The target was a Rap1a immunity protein domain-containing protein from Rhizobium.

Target sequence: MFSKFIGNLIAVTLCAAPMMAQDLKSRSTYDDTPIVCAAYFRMLVRAYEDDGDQLGAKQYMERFNRSYTQGQANITSVGGTEEEAHKVTQRFIDIISEMAEKRQEPALKSLVAMCNRQFP

Starting nanobody, numbered sequentially along the chain: QVQLQESGGGLVQAGGSLRLSCAASGSTISGYRMGWYRQAPGKQRELVAVIGNVRTKYADSVKGRFTISRDNAKNTVYLQMDSLRPEDTAVYYCNAEPKGFVSLEYWGQGTQVTVSS

Structure prediction before any mutation:
Amino acid sequence: MFSKFIGNLIAVTLCAAPMMAQDLKSRSTYDDTPIVCAAYFRMLVRAYEDDGDQLGAKQYMERFNRSYTQGQANITSVGGTEEEAHKVTQRFIDIISEMAEKRQEPALKSLVAMCNRQFP
Amino acid sequence: QVQLQESGGGLVQAGGSLRLSCAASGSTISGYRMGWYRQAPGKQRELVAVIGNVRTKYADSVKGRFTISRDNAKNTVYLQMDSLRPEDTAVYYCNAEPKGFVSLEYWGQGTQVTVSS
Repeated sequence: MFSKFIGNLIAVTLCAAPMMAQDLKSRSTYDDTPIVCAAYFRMLVRAYEDDGDQLGAKQYMERFNRSYTQGQANITSVGGTEEEAHKVTQRFIDIISEMAEKRQEPALKSLVAMCNRQFP
Repeated sequence: QVQLQESGGGLVQAGGSLRLSCAASGSTISGYRMGWYRQAPGKQRELVAVIGNVRTKYADSVKGRFTISRDNAKNTVYLQMDSLRPEDTAVYYCNAEPKGFVSLEYWGQGTQVTVSS
């Protein structure tokens, strides 16, 4: 059920999400890198919009669109829905936000580097 | 990780001016929301000014007297302080907040500003 990234995160960080992604619970593992990066890029779009930086926001929106399109396709290839893709994206936004609150800087640095490499 | 070093503090007479600088190293400031905070003895640290790539915001107590600016080519943020008052006396701290990660911020060591009457 859980992706490689989610499985690794759950093993390191206690996750109280027994009911999270219930529609994906019995499905094959999928590559969640694109949807993780979509979550990160969506957070950046919001940050640039809040600054009034429309050019920065557009740049990250394009990276969001590319990563989300692939992430949604990965989820649907194992029987998920568009609604589930949205919910999983929000879950990763929450996870990344918590990593920042706990100052998990090496993990955040790795995530940012991975996303910049895969979705330049 | 960004490292921040403040400079430009000192003793100045009321009504005078002072310019603080915050030199950043280890990362470019273009990916950060930069700010100045201050802390007077016995008081809590308070916001003075913040600057993103586009927007600025000032505390009401300094609006019209202080100007925050950034020079991305020099990787430096400035606080121009005009019409200084004794109540502006404080340690001034530079702050950097990476975009997207609002709770992950970095601080300089501070520079003392003393305004005499």

All structures and binding outcomes described here were computed predictions, and none was measured experimentally.

The first candidate carried E105S in the nanobody's CDR3, and its predicted binding was far weaker than that of the starting design. Binder E105 had formed a hydrogen bond through its backbone to target R103. Serine could in principle make the same bond, yet the complex could no longer be placed reliably. The glutamate side chain may have supported the loop's shape or supplied a useful charge near the arginine.

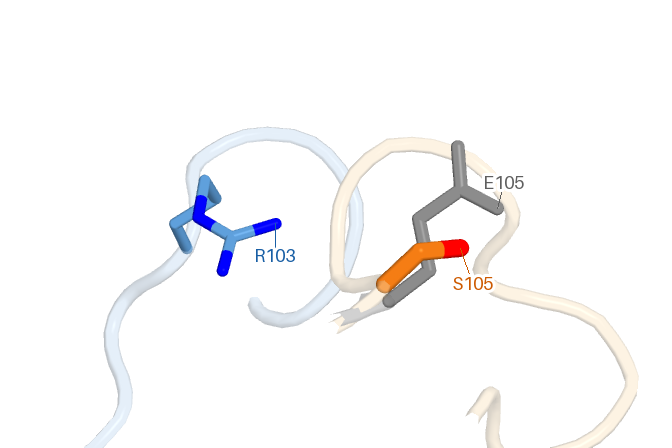
Binder E105S laid onto the earlier pose near target R103, with the old side chain gray, the new one orange and target residues blue. Throughout, dashed lines are the polar contacts of just the one model drawn; the text goes by what most predictions agree on, which may be fewer bonds.

V102Y, also in CDR3, was strongly disfavored by the calculation relative to the parent, the best design so far. The valine had made no consistent contact with the target, and the tyrosine variant had no dependable pose. The contacts offered no explanation.

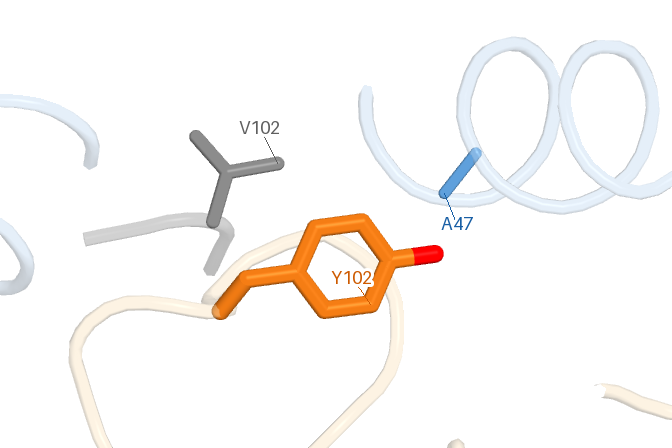
Binder V102Y with target A47.

The CDR3 substitution Y106E greatly underperformed the parent in silico. The tyrosine had lain against target E105 and hydrogen-bonded to it, whereas the variant found no convincing binding mode. Glutamate removed both the ring and the hydrogen-bond donor, and probably set one negative charge against another.

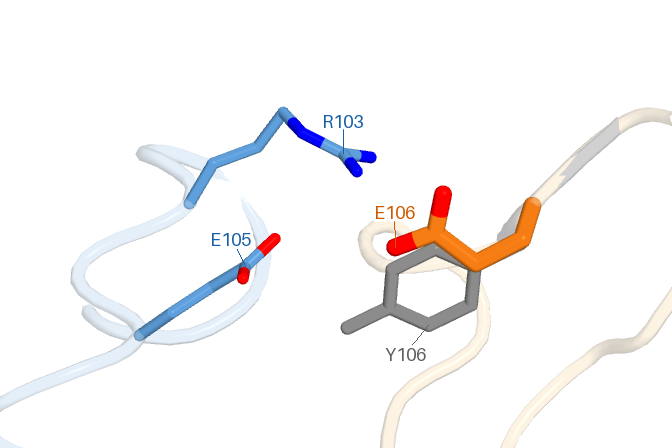
Binder Y106E laid onto the earlier pose, with target R103 and E105.

A candidate combining R55K in CDR2 with S103H and L104K in CDR3 was far inferior by the score. Binder R55 had hydrogen-bonded to the backbone of target D50 and engaged D51. Binder S103 had bonded to the backbone of target E101, and binder L104 had rested against target R103 and E105. The new complex was too uncertain to interpret. Lysine keeps arginine's charge without its hydrogen-bonding geometry, but no single substitution could be blamed.

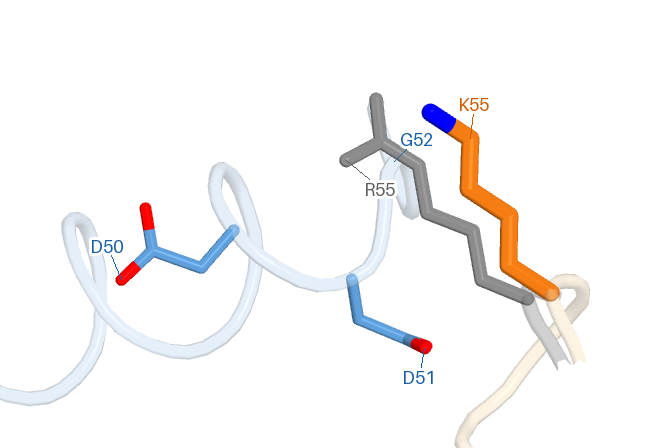
Binder R55K laid onto the earlier pose, with target D50, D51 and G52.

L104I alone was expected to reduce affinity sharply. The leucine's packing against target R103 and E105 gave way to an uncertain pose. Isoleucine is equally large and similarly nonpolar but branches closer to the backbone, which suggested that shape mattered here.

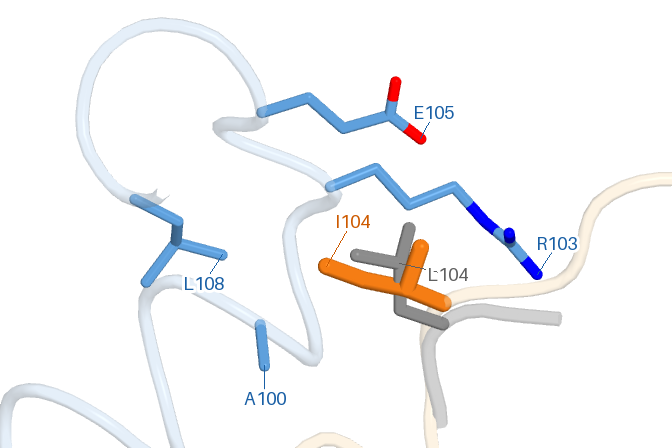
Binder L104I with target A100, R103, E105 and L108.

With N53W in CDR2, predicted binding was much weaker. The asparagine had hydrogen-bonded to target D53 and, through its backbone, to D51. No reliable complex emerged with tryptophan, whose bulky ring was probably a poor replacement for a compact polar group beside this acidic stretch.

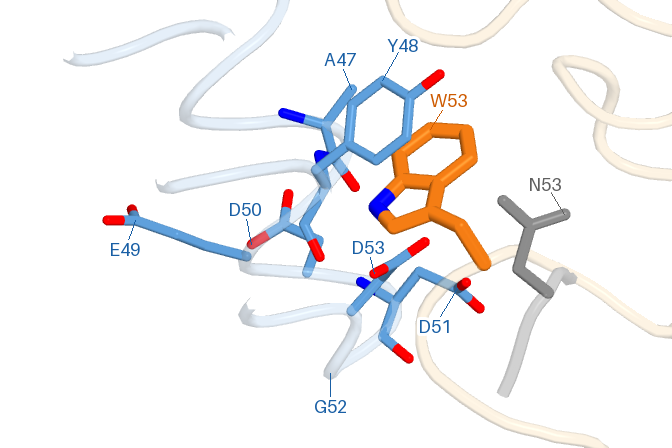
Binder N53W laid onto the earlier pose, with target residues A47 through D53.

The paired CDR3 substitutions K99F and G100P were favored by the calculation, and this candidate became the parent. Binder K99 had touched target Y48 and formed a salt bridge with D51; phenylalanine gave up the bridge and lay against A47, Y48 and D51. The glycine had only grazed target M43, L44 and A47, while proline settled against Y40, M43 and L44. A hydrogen bond from binder Q1 to target E105 also disappeared. Added nonpolar contact, and perhaps a stiffer loop, apparently outweighed the polar losses, although neither substitution was tested alone.

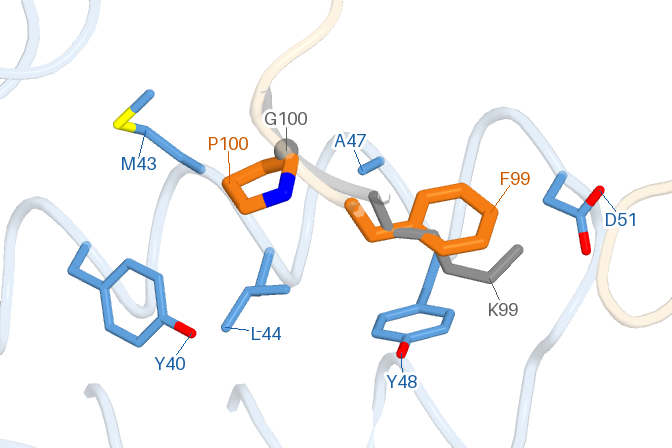
Binder K99F and G100P with target Y40, M43, L44, A47, Y48 and D51.

E105S, repeated on the new parent, was heavily disfavored by the calculation. The parent's backbone hydrogen bond to target R103 again gave way to an unreliable pose. The remodeled loop evidently had not relieved the dependence on binder E105.

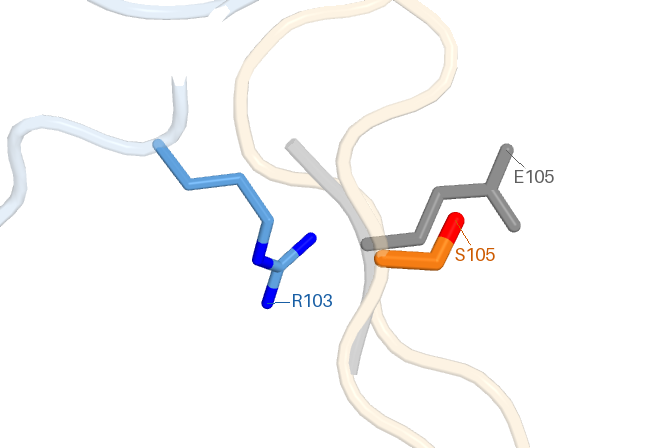
Binder E105S laid onto the parent's pose, with target R103.

V102Y was also revisited, and this time it outperformed the parent in silico and was carried forward. The valine had no lasting target contact, and the tyrosine merely brushed target A47, too little to explain the gain. Its opposite effects in the two backgrounds suggested that binder F99 and P100 had changed how the loop accommodated a large ring.

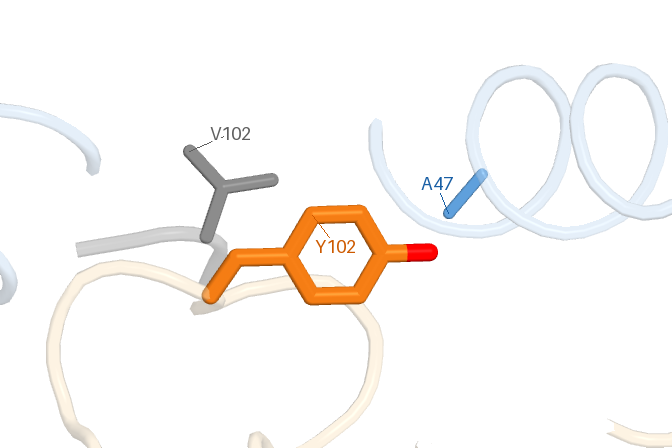
Binder V102Y with target A47.

Together, P100A and E105Q gave far weaker predicted binding. Alanine still touched target Y40 and L44 but lost the proline's contact with M43, as did the neighboring binder F101. Glutamine preserved the backbone hydrogen bond to target R103. Looser nonpolar packing was a plausible cause, but so was the loss of charge at binder position 105.

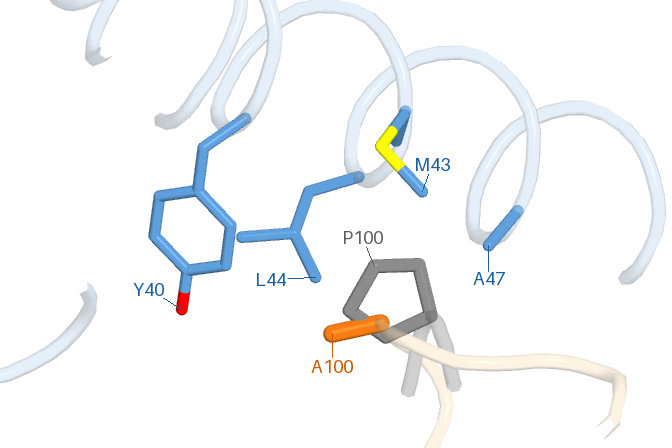
Binder P100A with target Y40, M43, L44 and A47.

The combination of N53W, R55N and S103T was much inferior by the score. In the parent, binder N53 and R55 had hydrogen-bonded along target D50, D51 and D53, while binder S103 held the backbone of target E101. The variant could not be positioned with confidence. N53W had already been damaging alone, so little could be learned about its companions.

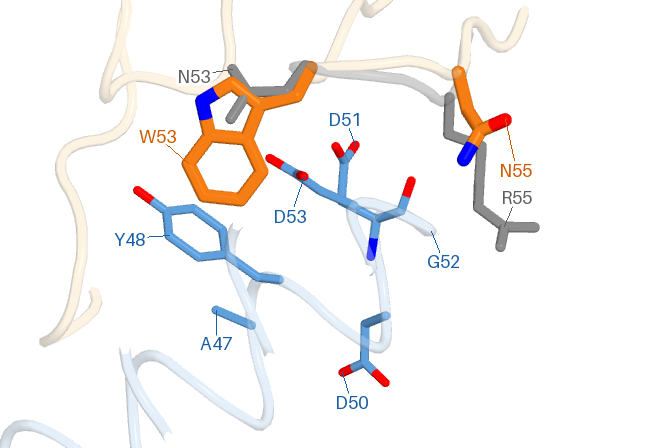
Binder N53W and R55N laid onto the parent's pose, with target A47, Y48 and D50 through D53.

G52R with R55A, both in CDR2, was expected to reduce affinity greatly. Binder G52 had been just within reach of target D51, and binder R55 had bonded to D50 and D51. Although the pair preserved the loop's net charge, no credible pose remained. This suggested that a positive charge near the aspartates was insufficient without the appropriate geometry.

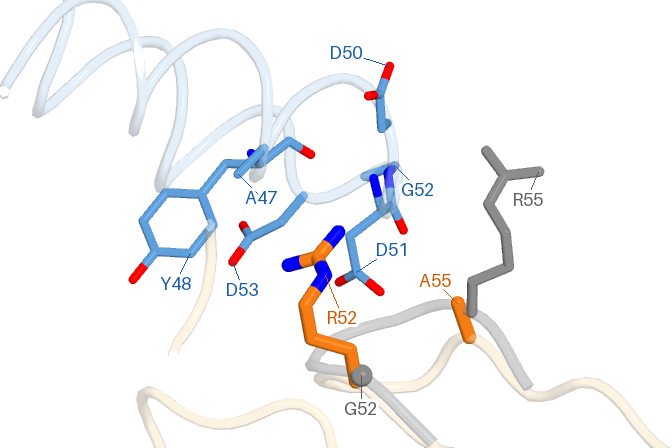
Binder R55A and G52R laid onto the parent's pose, with target A47, Y48 and D50 through D53.

A candidate with T28D and G31S in CDR1 and E97R in CDR3 was superior by the score and replaced the parent. None of these positions maintained contact with the target before or after substitution, so the contacts did not explain the improvement. An indirect effect on loop conformation or charge distribution was possible.

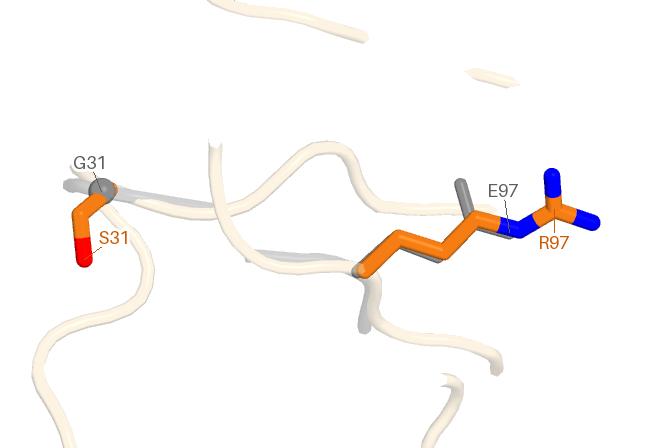
Binder E97R and G31S, with no target residue close enough to be drawn.

The CDR3 substitutions F99M, Y102M and S103Y underperformed the parent by a wide margin in silico. Methionine 99 kept the contacts with target Y48 and D51 and added A47, while methionine 102 lost the tyrosine's faint touch on A47. Tyrosine 103 lay against target E101 without the serine's hydrogen bond. Elsewhere, binder R55 lost its backbone-to-backbone bond with target D51, and binder F101 lost contact with target V112. These scattered losses suggested a poorer fit across both loops.

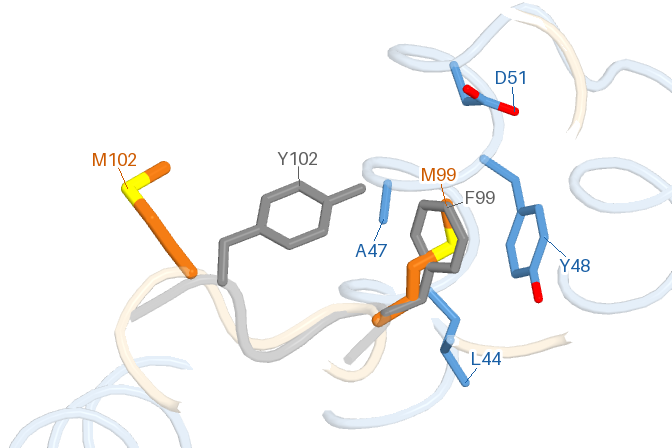
Binder F99M and Y102M with target L44, A47, Y48 and D51.

Predicted binding was far weaker with G52R and V54T in CDR2 and Y106E in CDR3. Binder G52 had skirted target D51, binder V54 had bonded to D51 through its backbone and covered target residues 51 to 53, and binder Y106 had engaged target E105. The variant's pose was unresolved. Y106E, previously harmful alone, might have accounted for the result.

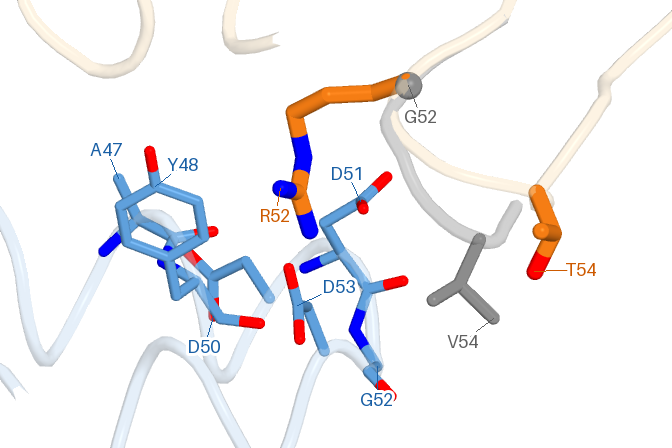
Binder G52R and V54T laid onto the parent's pose, with target A47, Y48 and D50 through D53.

The calculation strongly disfavored the CDR3 set S103N, L104V and Y106L. Asparagine lost the serine's hydrogen bond and only grazed target S97 and E101. Valine touched target A100 and E101 in place of R103 and E105, and leucine 106 lost the tyrosine's hold on target E105. Binder Q1 gained contact with target R103, and binder F99 with L44 and A47, but binder N53 lost its bonds to D51 and D53. The added packing apparently could not replace these polar anchors.

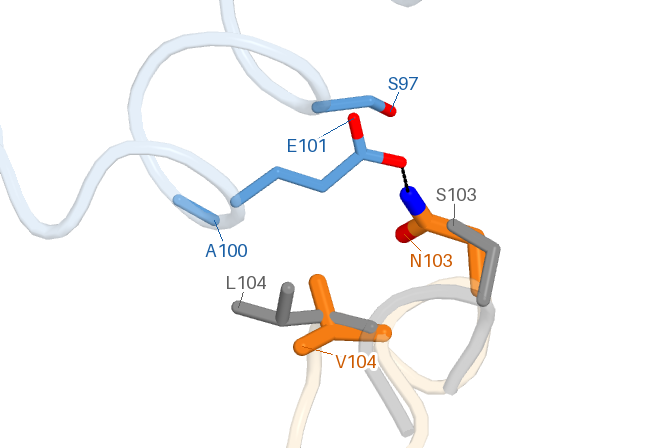
Binder L104V and S103N with target S97, A100 and E101, the old binder laid onto the new pose.

G52Y, P100A and L104F together were expected to lower affinity substantially. Tyrosine 52 reached target Y48, and phenylalanine 104 added target A100 and L108 to the leucine's contacts. Alanine, however, traded the proline's packing on target Y40, M43 and L44 for glancing contact with L44 and A47. The pose shifted: binder Y32 hydrogen-bonded to target E105, and binder R33 and R55 formed salt bridges with D51 and D53, respectively, while binder N53 lost its contacts. The new interactions seemingly did not compensate for the disrupted fit.

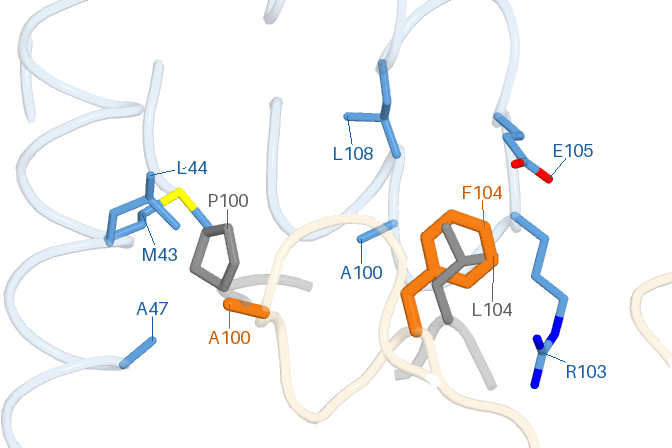
Binder L104F and P100A with target M43, L44, A47, A100, R103, E105 and L108.

A candidate bearing N53E, R55H and F101Y was far inferior by the score. Binder N53 and R55 had held the target's acidic stretch, and binder F101 had nestled among target Y40, M43, I96, A100, L108 and V112. No trustworthy pose was obtained. An acid beside aspartates, the loss of arginine and a hydroxyl in a nonpolar pocket were all plausible liabilities, but their effects could not be separated.

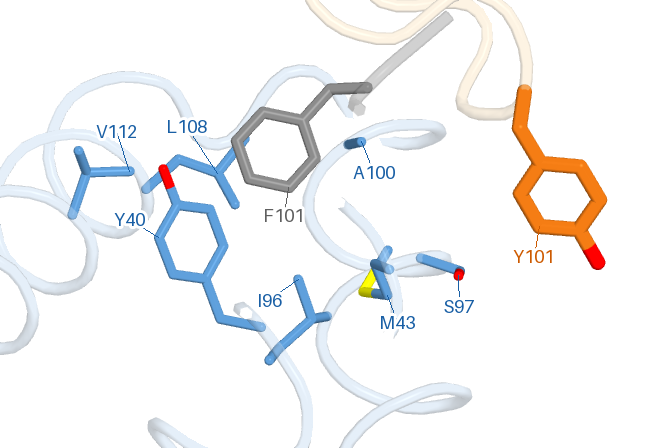
Binder F101Y laid onto the parent's pose, with target Y40, M43, I96, S97, A100, L108 and V112.

P100Y made predicted binding much weaker. Proline had fitted against target Y40, M43 and L44, whereas tyrosine left the complex without a well-defined arrangement. Read with the alanine variants, this suggested that the site suited proline's compact ring and constrained backbone.

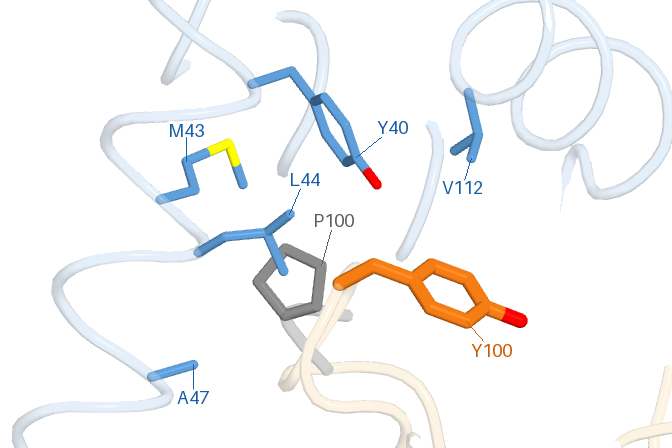
Binder P100Y with target Y40, M43, L44, A47 and V112.

The best design overall carried T28D, G31S, E97R, K99F, G100P and V102Y. Its predicted binding was far stronger than that of the starting nanobody, and its interface was modeled with confidence.

Final sequence: QVQLQESGGGLVQAGGSLRLSCAASGSDISSYRMGWYRQAPGKQRELVAVIGNVRTKYADSVKGRFTISRDNAKNTVYLQMDSLRPEDTAVYYCNARPFPFYSLEYWGQGTQVTVSS

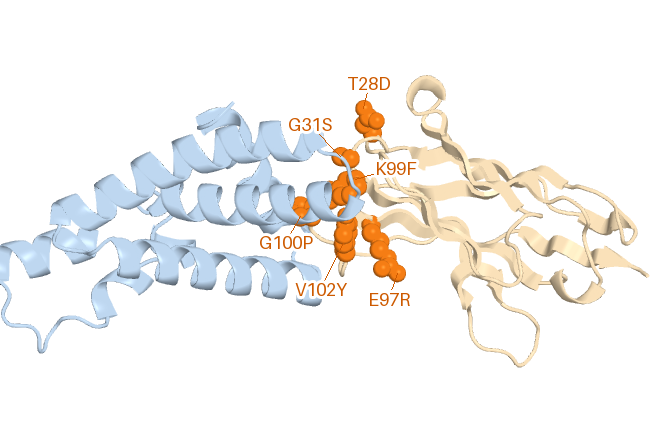
The whole final complex, with the target pale blue, the binder pale orange and side chains that differ from the start shown as orange spheres.

For this target, the predictions favored a nonpolar center flanked by precisely placed hydrogen bonds. At the center, binder F101 occupied the pocket around target Y40, M43, I96, A100, L108 and V112. A compact proline at binder position 100 covered target Y40, M43 and L44, and a phenylalanine at 99 lay against Y48 and D51. Tyrosine at binder position 102 helped only once that pair was present, and D28, S31 and R97 helped as a group without steady contact.

On one flank, the target's D50 to D53 stretch was best served by the binder's small polar N53, nonpolar V54 and basic R55, with much of the bonding made through backbone atoms. On the other, target E101, R103 and E105 were met by the binder's small hydroxyl-bearing S103, leucine at 104, glutamate at 105 and aromatic hydrogen-bond donor Y106.

The predictions argued most directly against tryptophan at binder position 53, tyrosine at 100, isoleucine at 104, serine at 105 and glutamate at 106. They also disfavored every combination that enlarged binder G52, replaced R55 or S103, or reduced P100 to alanine, even when new contacts formed elsewhere.